An acidic protein surface poses a chemical problem for a binder. Its carboxylates are well solvated by water, so any side chain that covers them must repay the cost of displacing it. Our target, a tail assembly chaperone protein, presents such a site, mostly helical, with aspartates and glutamates set among uncharged residues. We begin with a 94-residue minibinder. All structures and binding outcomes here are computed, not measured.

Target sequence: MDKKLLDALAAKAEQRKADKAKAKQFEVGGQMLDFVKIGHTAQLDAYEAFIEASGNVSTSLSIAAQVIYDCCPALQEPALHAALGITDPYDTVWALMSVREVNVLGQQIFAWLELLPEDENAKAEQDPAKN

Starting binder: GEERLEEKREELRAKLRELMLEIKAYAEAGDKEGAKEALREFVEAIYASGVLTTDEAIKEAQELSAEILKDPDLQRKFLMRFRIYRLEYMKARQ

Each mutant is made from, and compared with, the best design so far, which we call the working design. Mutations are always in the binder, and target residues are labelled as such.

## Mutant 1: L87→F

L87, in binder helix 4, rests against target S58. The predicted effect of L87→F on affinity is detrimental. The ring reaches target S58, S62 and W94, but although new contacts form elsewhere, K36 and R83 lose their salt bridges to target E52 and D88. The extra bulk may shift the binder. We keep L87.

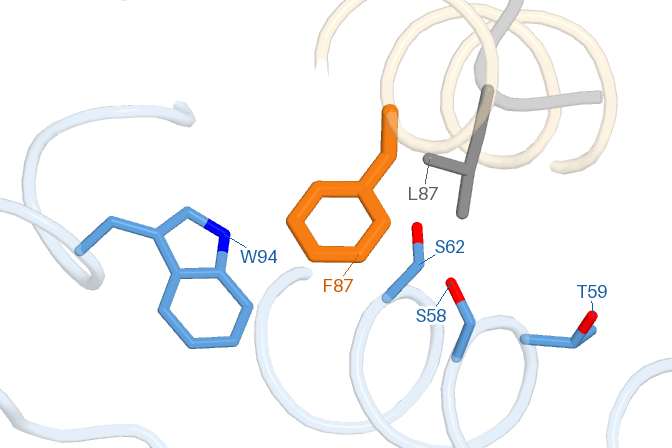
L87→F beside target S58, T59, S62 and W94, with the old side chain gray, the new one orange and target residues blue. Only one of the repeated predictions is pictured each time, with dashes for its possible hydrogen bonds; the description keeps to bonds found in a majority of the models.

## Mutant 2: K36→R, D55→V, R76→Q

K36 pairs with target E52, D55 hydrogen-bonds to target T87, and R76 lies against target A42. Once these mutations are made, the binder is expected to grip far more loosely. No reliable bound arrangement emerges, so contacts cannot tell us which change is responsible.

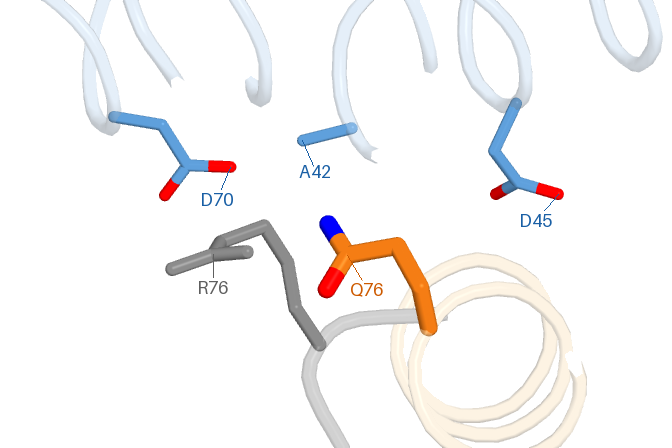
R76→Q with target A42, D45 and D70.

## Mutant 3: M80→R, R81→K

In the middle of helix 4, M80 contacts target A46 and Q66, while R81 forms a salt bridge with target E52. This mutant is predicted to be much less able to bind, and its placement is uncertain. Since lysine preserves the charge at 81, the new charge at 80 is the likelier cause.

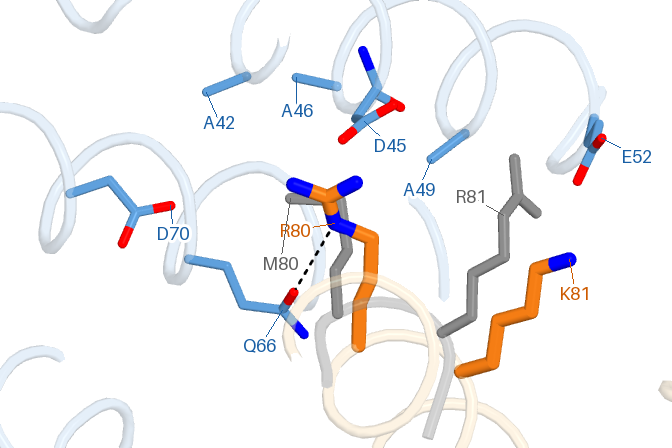
M80→R and R81→K with target A42, D45, A46, A49, E52, Q66 and D70.

## Mutant 4: R83→N

R83 lies along target Q66 and Y90 and pairs with target D88. With R83→N, the modelled binder should bind far less avidly. No dependable complex is found. Asparagine is short and neutral, so it probably replaces neither arginine's packing nor its ion pair.

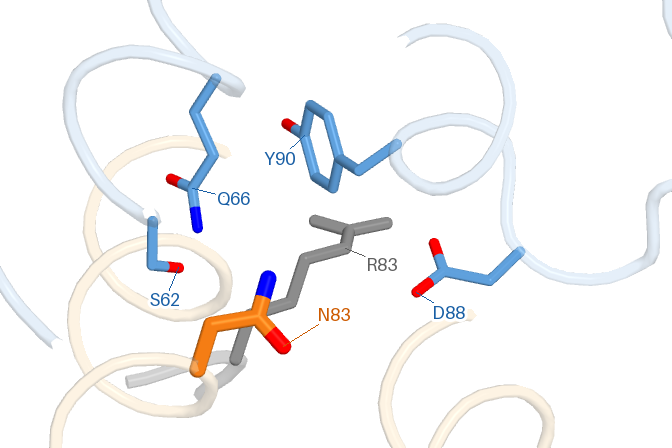
R83→N with target S62, Q66, D88 and Y90.

## Mutant 5: E37→R, R81→Y

E37, in helix 2, has no lasting target contact, while R81 pairs with target E52. Together the mutations are predicted to enhance affinity, and both enter the working design.

Y81 hydrogen-bonds to target E52 and covers target A49, and M80 gains contact with target D45 and A49. Tyrosine plausibly adds nonpolar packing while still satisfying the carboxylate. R37 stays off the interface, but its charge may suit an acidic partner, so we cannot assign the credit.

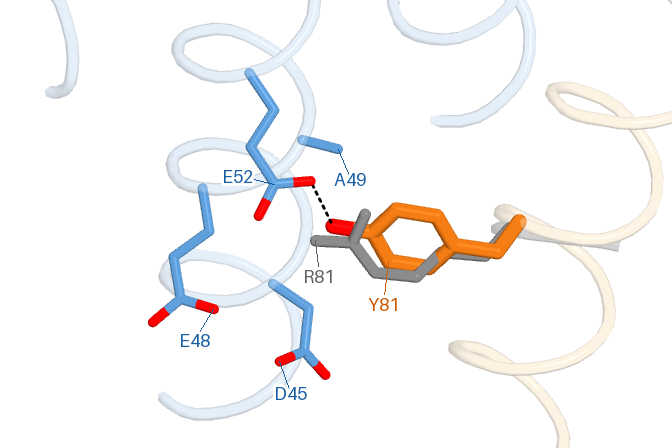
R81→Y with target D45, E48, A49 and E52.

## Mutant 6: M80→R

M80 now nestles among target D45, A46, A49 and Q66. Relative to the working design, M80→R greatly weakens the computed association. Arginine still touches target A46 and hydrogen-bonds to target Q66, but leaves target D45 and A49, while R83 loses its hold on that same glutamine. A hydrogen bond probably cannot repay placing a charge against this partly nonpolar patch.

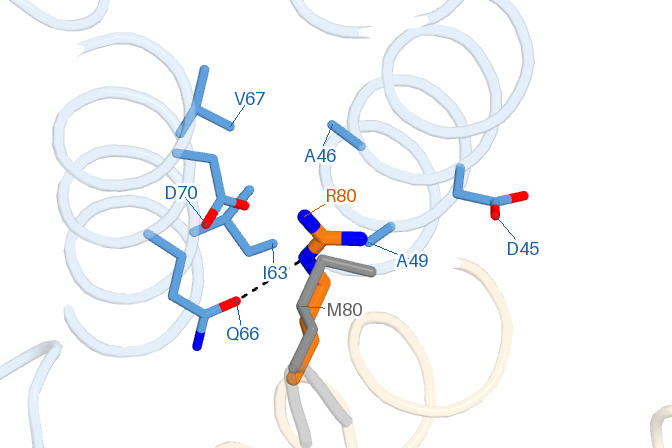
M80→R with target D45, A46, A49, I63, Q66, V67 and D70.

## Mutant 7: K32→R, D73→Q, M80→N

K32 pairs with target E48, D73 touches target T41, and M80 covers the patch around target A46 and A49. The expected effect on affinity is strongly detrimental, and the binder cannot be placed reliably. Short, polar asparagine may leave the patch uncovered, although the other mutations could contribute.

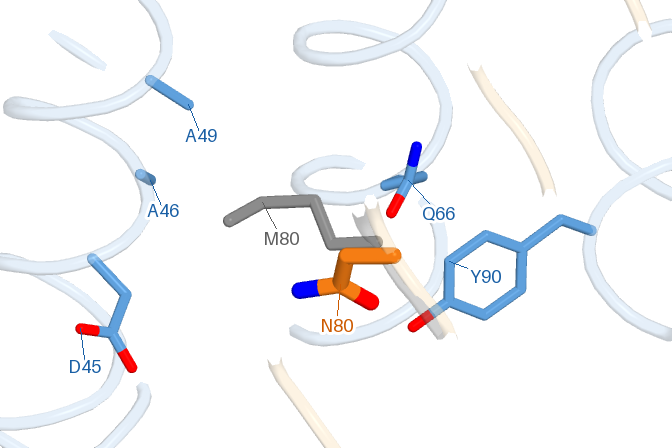
M80→N with target D45, A46, A49, Q66 and Y90.

## Mutant 8: I84→R, K91→L

In helix 4, I84 sits against target T59 and I63, while K91 only grazes target S58. With both mutations, the predicted grip is far looser, and no clear binding geometry remains. Putting a charge where isoleucine met isoleucine is a plausible cause, though it is not tested alone.

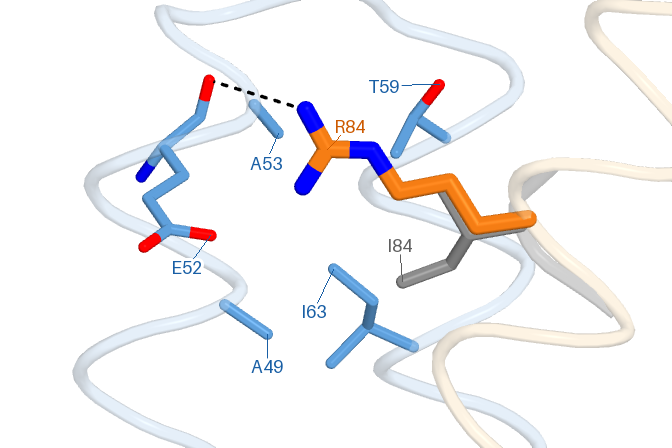
I84→R with target A49, E52, A53, T59 and I63.

## Mutant 9: Q62→M

Q62, in helix 3, lightly brushes target T87, D88 and P89. Q62→M is predicted to leave the binder better able to bind, and we carry it forward. Methionine settles against target P89, whose nonpolar ring probably suits a thioether better than an amide.

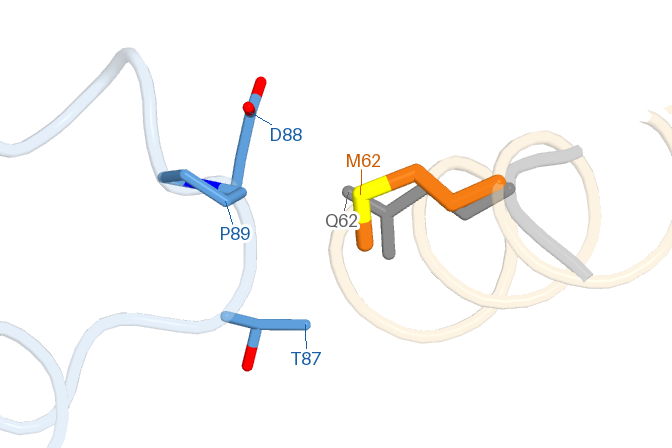
Q62→M with target T87, D88 and P89.

## Mutant 10: M80→F

M80 still contacts target D45, A46, A49 and Q66. The binder with M80→F is expected to bind less avidly. The ring trades target D45 for I63, and a backbone hydrogen bond forms with target Q66. However, Y81 loses its hydrogen bond to target E52, and D73 and I84 part from target T41 and T59. A rigid ring seems to fit only at its neighbours' expense.

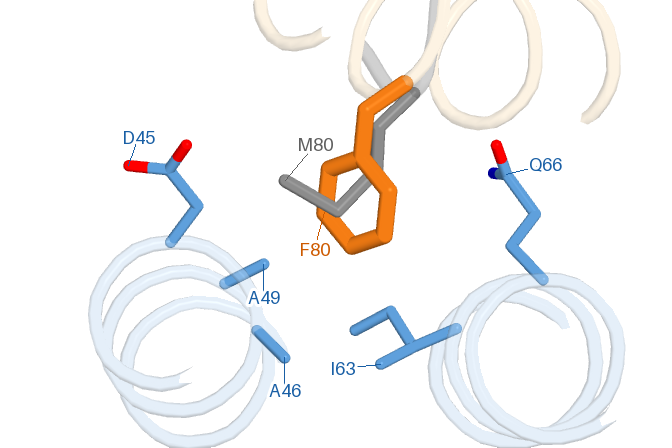
M80→F with target D45, A46, A49, I63 and Q66.

## Mutant 11: I58→N, R76→F, K77→R

I58 leans on target D88, R76 touches target A42, and K77 pairs with target D45. This combination is predicted to reduce affinity sharply.

F76 spreads over target I38, A42, Q66 and D70, and R77 bridges to target D45 and E48. Yet N58 scarcely reaches target D88, and D55 and R83 lose packing against target T87 and Q66. Loosening at the target loop may outweigh the gains, a reminder that added contacts need not help.

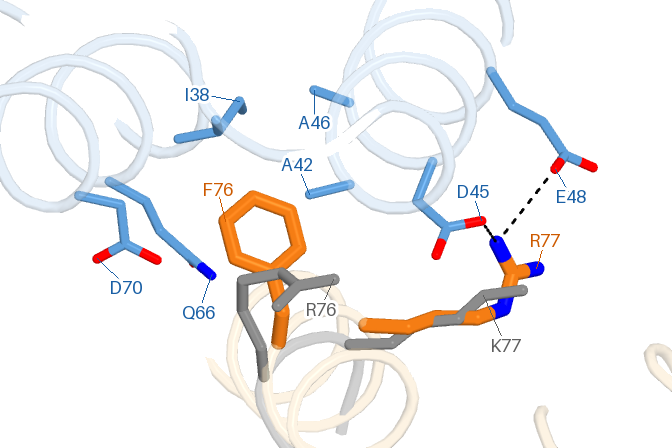
R76→F and K77→R with target I38, A42, D45, A46, E48, Q66 and D70.

## Mutant 12: M80→Q, R83→Q

M80 covers the target's alanine patch, and R83 engages target Q66, D88 and Y90. Glutamine at both positions greatly weakens the modelled association, leaving no trustworthy pose. It is probably too polar for position 80 and cannot form the salt bridge at 83, though the effects are not separated here.

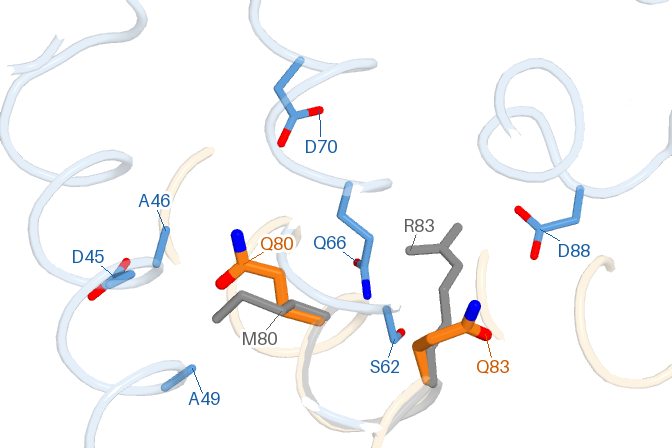
M80→Q and R83→Q, laid onto the earlier design's pose, with target D45, A46, A49, S62, Q66, D70 and D88.

## Mutant 13: E33→K, V43→F, L87→T

E33 and V43, in helix 2, make no persistent target contact, while L87 touches target S58. The computed effect on affinity is beneficial, and all three mutations join the working design.

Binder T87 contacts target S58 and S62, while K33 and F43 stay off the interface. K77 and R86 gain salt bridges to target E48 and D91. M80 leaves target A46 but gains a backbone hydrogen bond with target Q66, as R83 loses its own hydrogen bond there. Smaller threonine may seat the helix better, but the charge of K33 or an effect of F43 on the fold could also matter.

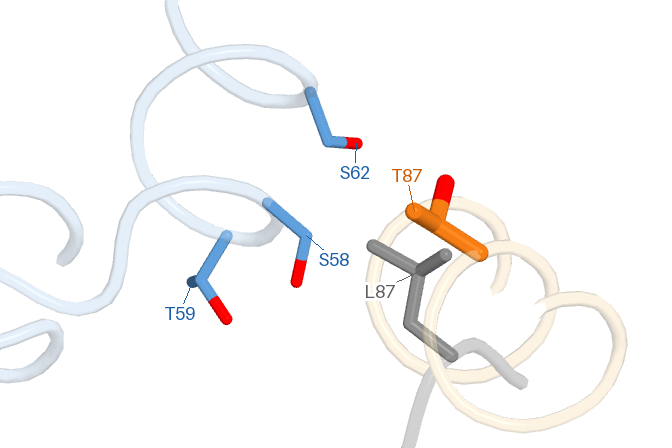
L87→T with target S58, T59 and S62.

## Mutant 14: K77→D, R86→H

K77 now pairs with target D45 and E48, and R86 with target D88 and D91. Once both are mutated, the binder is predicted to hold on far more loosely, with no well-defined complex. Aspartate probably repels the nearby carboxylates, and mostly neutral histidine would be a poor stand-in for arginine.

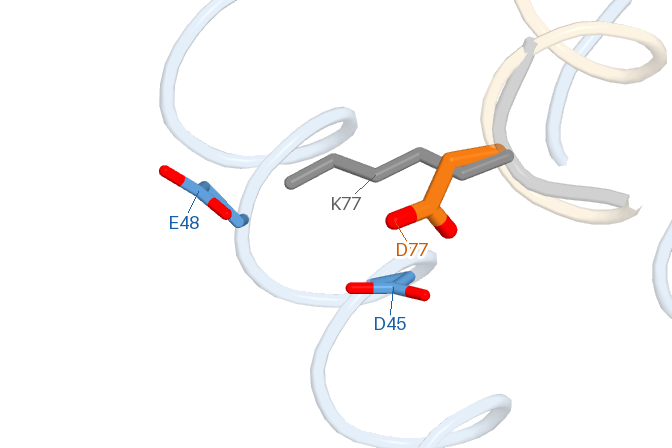
K77→D, laid onto the earlier design's pose, with target D45 and E48.

## Mutant 15: D55→S, L79→N, K91→Q

D55 rests on target T87, while L79 and K91 just skim target Q66 and S58, respectively. This mutant is expected to be much less able to bind.

S55 keeps the old contact, N79 and Q91 hydrogen-bond to target Y90 and S58, and R76 pairs with target D70. Against this, binder K77 and T87 lose target E48 and S62. These mixed changes do not explain so large a drop.

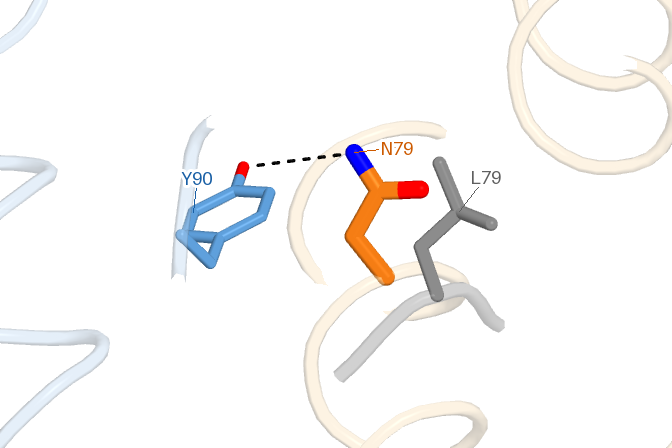
L79→N with target Y90.

## Mutant 16: E11→R

E11 lies in helix 1, away from the target. With E11→R, the modelled binder should bind about as avidly as the working design. R11 also finds no partner, so the charge reversal is probably too remote to matter. We keep E11.

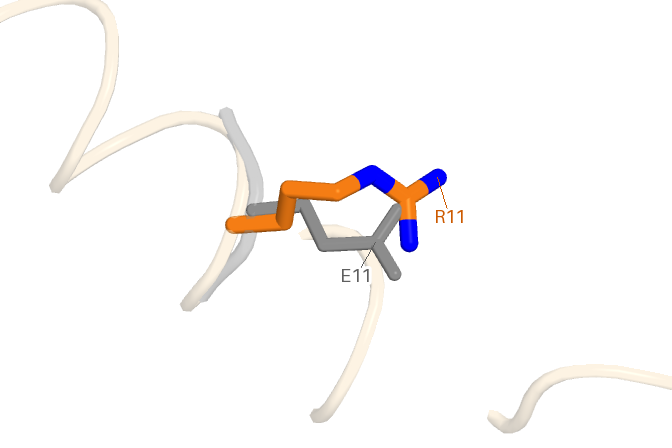
E11→R, with no target residue near enough to draw.

## Mutant 17: D55→S, I58→V, K77→Q

D55 and I58 meet the target loop at T87 and D88, and K77 pairs with target D45 and E48. These mutations are predicted to reduce affinity greatly.

S55 hardly reaches the loop, although V58 stays on it. Q77 touches target D45 but forms no salt bridge, and binder Y81 and T87 lose target A49 and S62. The missing charge at 77 is a likely contributor, but it is not isolated.

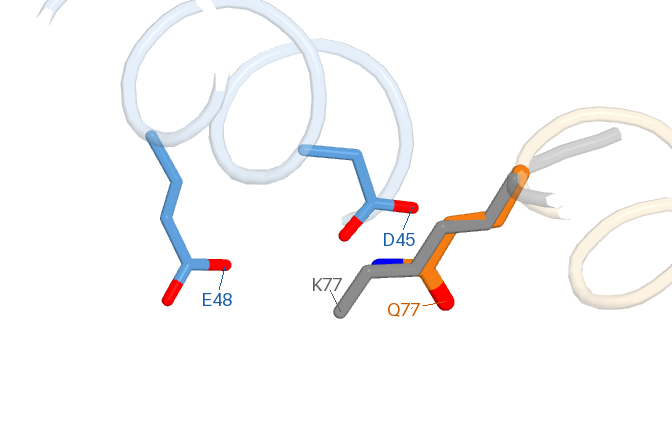
K77→Q with target D45 and E48.

## Mutant 18: D73→E, K77→Y, R83→Q

D73 touches target T41, K77 pairs with target D45 and E48, and R83 engages target Q66, D88 and Y90. Relative to the working design, the predicted association is far weaker, and no bound position is credible. Removing positive charge opposite both acidic regions of the target is the probable reason.

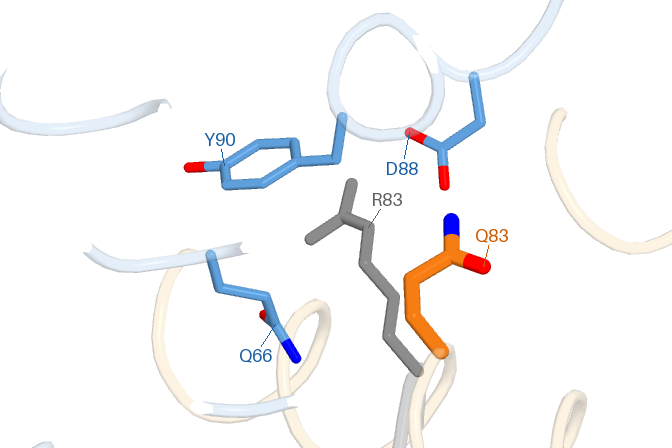
R83→Q, laid onto the earlier design's pose, with target Q66, D88 and Y90.

## What the target asks of a binder

The best design overall is mutant 13, which carries E33→K, E37→R, V43→F, Q62→M, R81→Y and L87→T. It is predicted to bind far better than the starting binder, with a confidently modelled interface.

Final binder: GEERLEEKREELRAKLRELMLEIKAYAEAGDKKGAKRALREFFEAIYASGVLTTDEAIKEAMELSAEILKDPDLQRKFLMYFRIYRTEYMKARQ

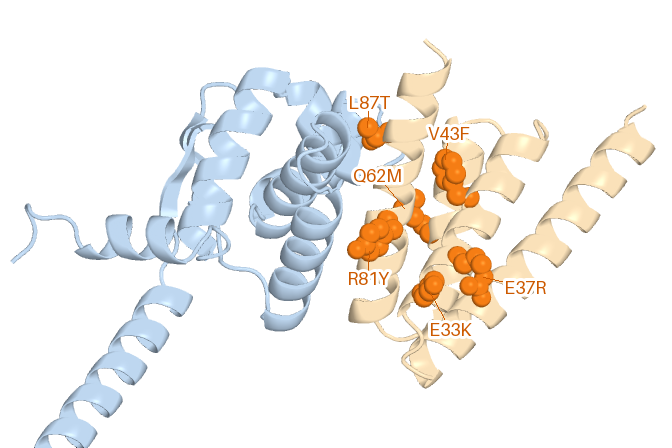
The final complex, with the target pale blue, the binder pale orange and side chains that differ from the start as orange spheres.

The predictions favor an interface carried by binder helix 4, with a nonpolar centre flanked by positive charge. At the centre, flexible M80 meets target D45, A49 and Q66, and I84 meets target I63. Around them, K77 pairs with target D45 and E48, R83 with target D88, and R86 with target D88 and D91. From helix 2, K32 and K36 reach target E48 and E52.

They also favor methionine at 62, against target P89. Tyrosine at 81, which both packs and hydrogen-bonds, and compact threonine at 87 appear suitable, though each arrives with other mutations.

Single mutations argue against arginine or phenylalanine at 80, asparagine at 83 and phenylalanine at 87. Combined mutants suggest, less directly, that we avoid removing the positive charge at 77 or 86, adding one at 84, or disturbing D55 and I58 where they meet the target loop. Overall, the predictions favor new contacts that leave the central packing and its surrounding salt bridges largely intact.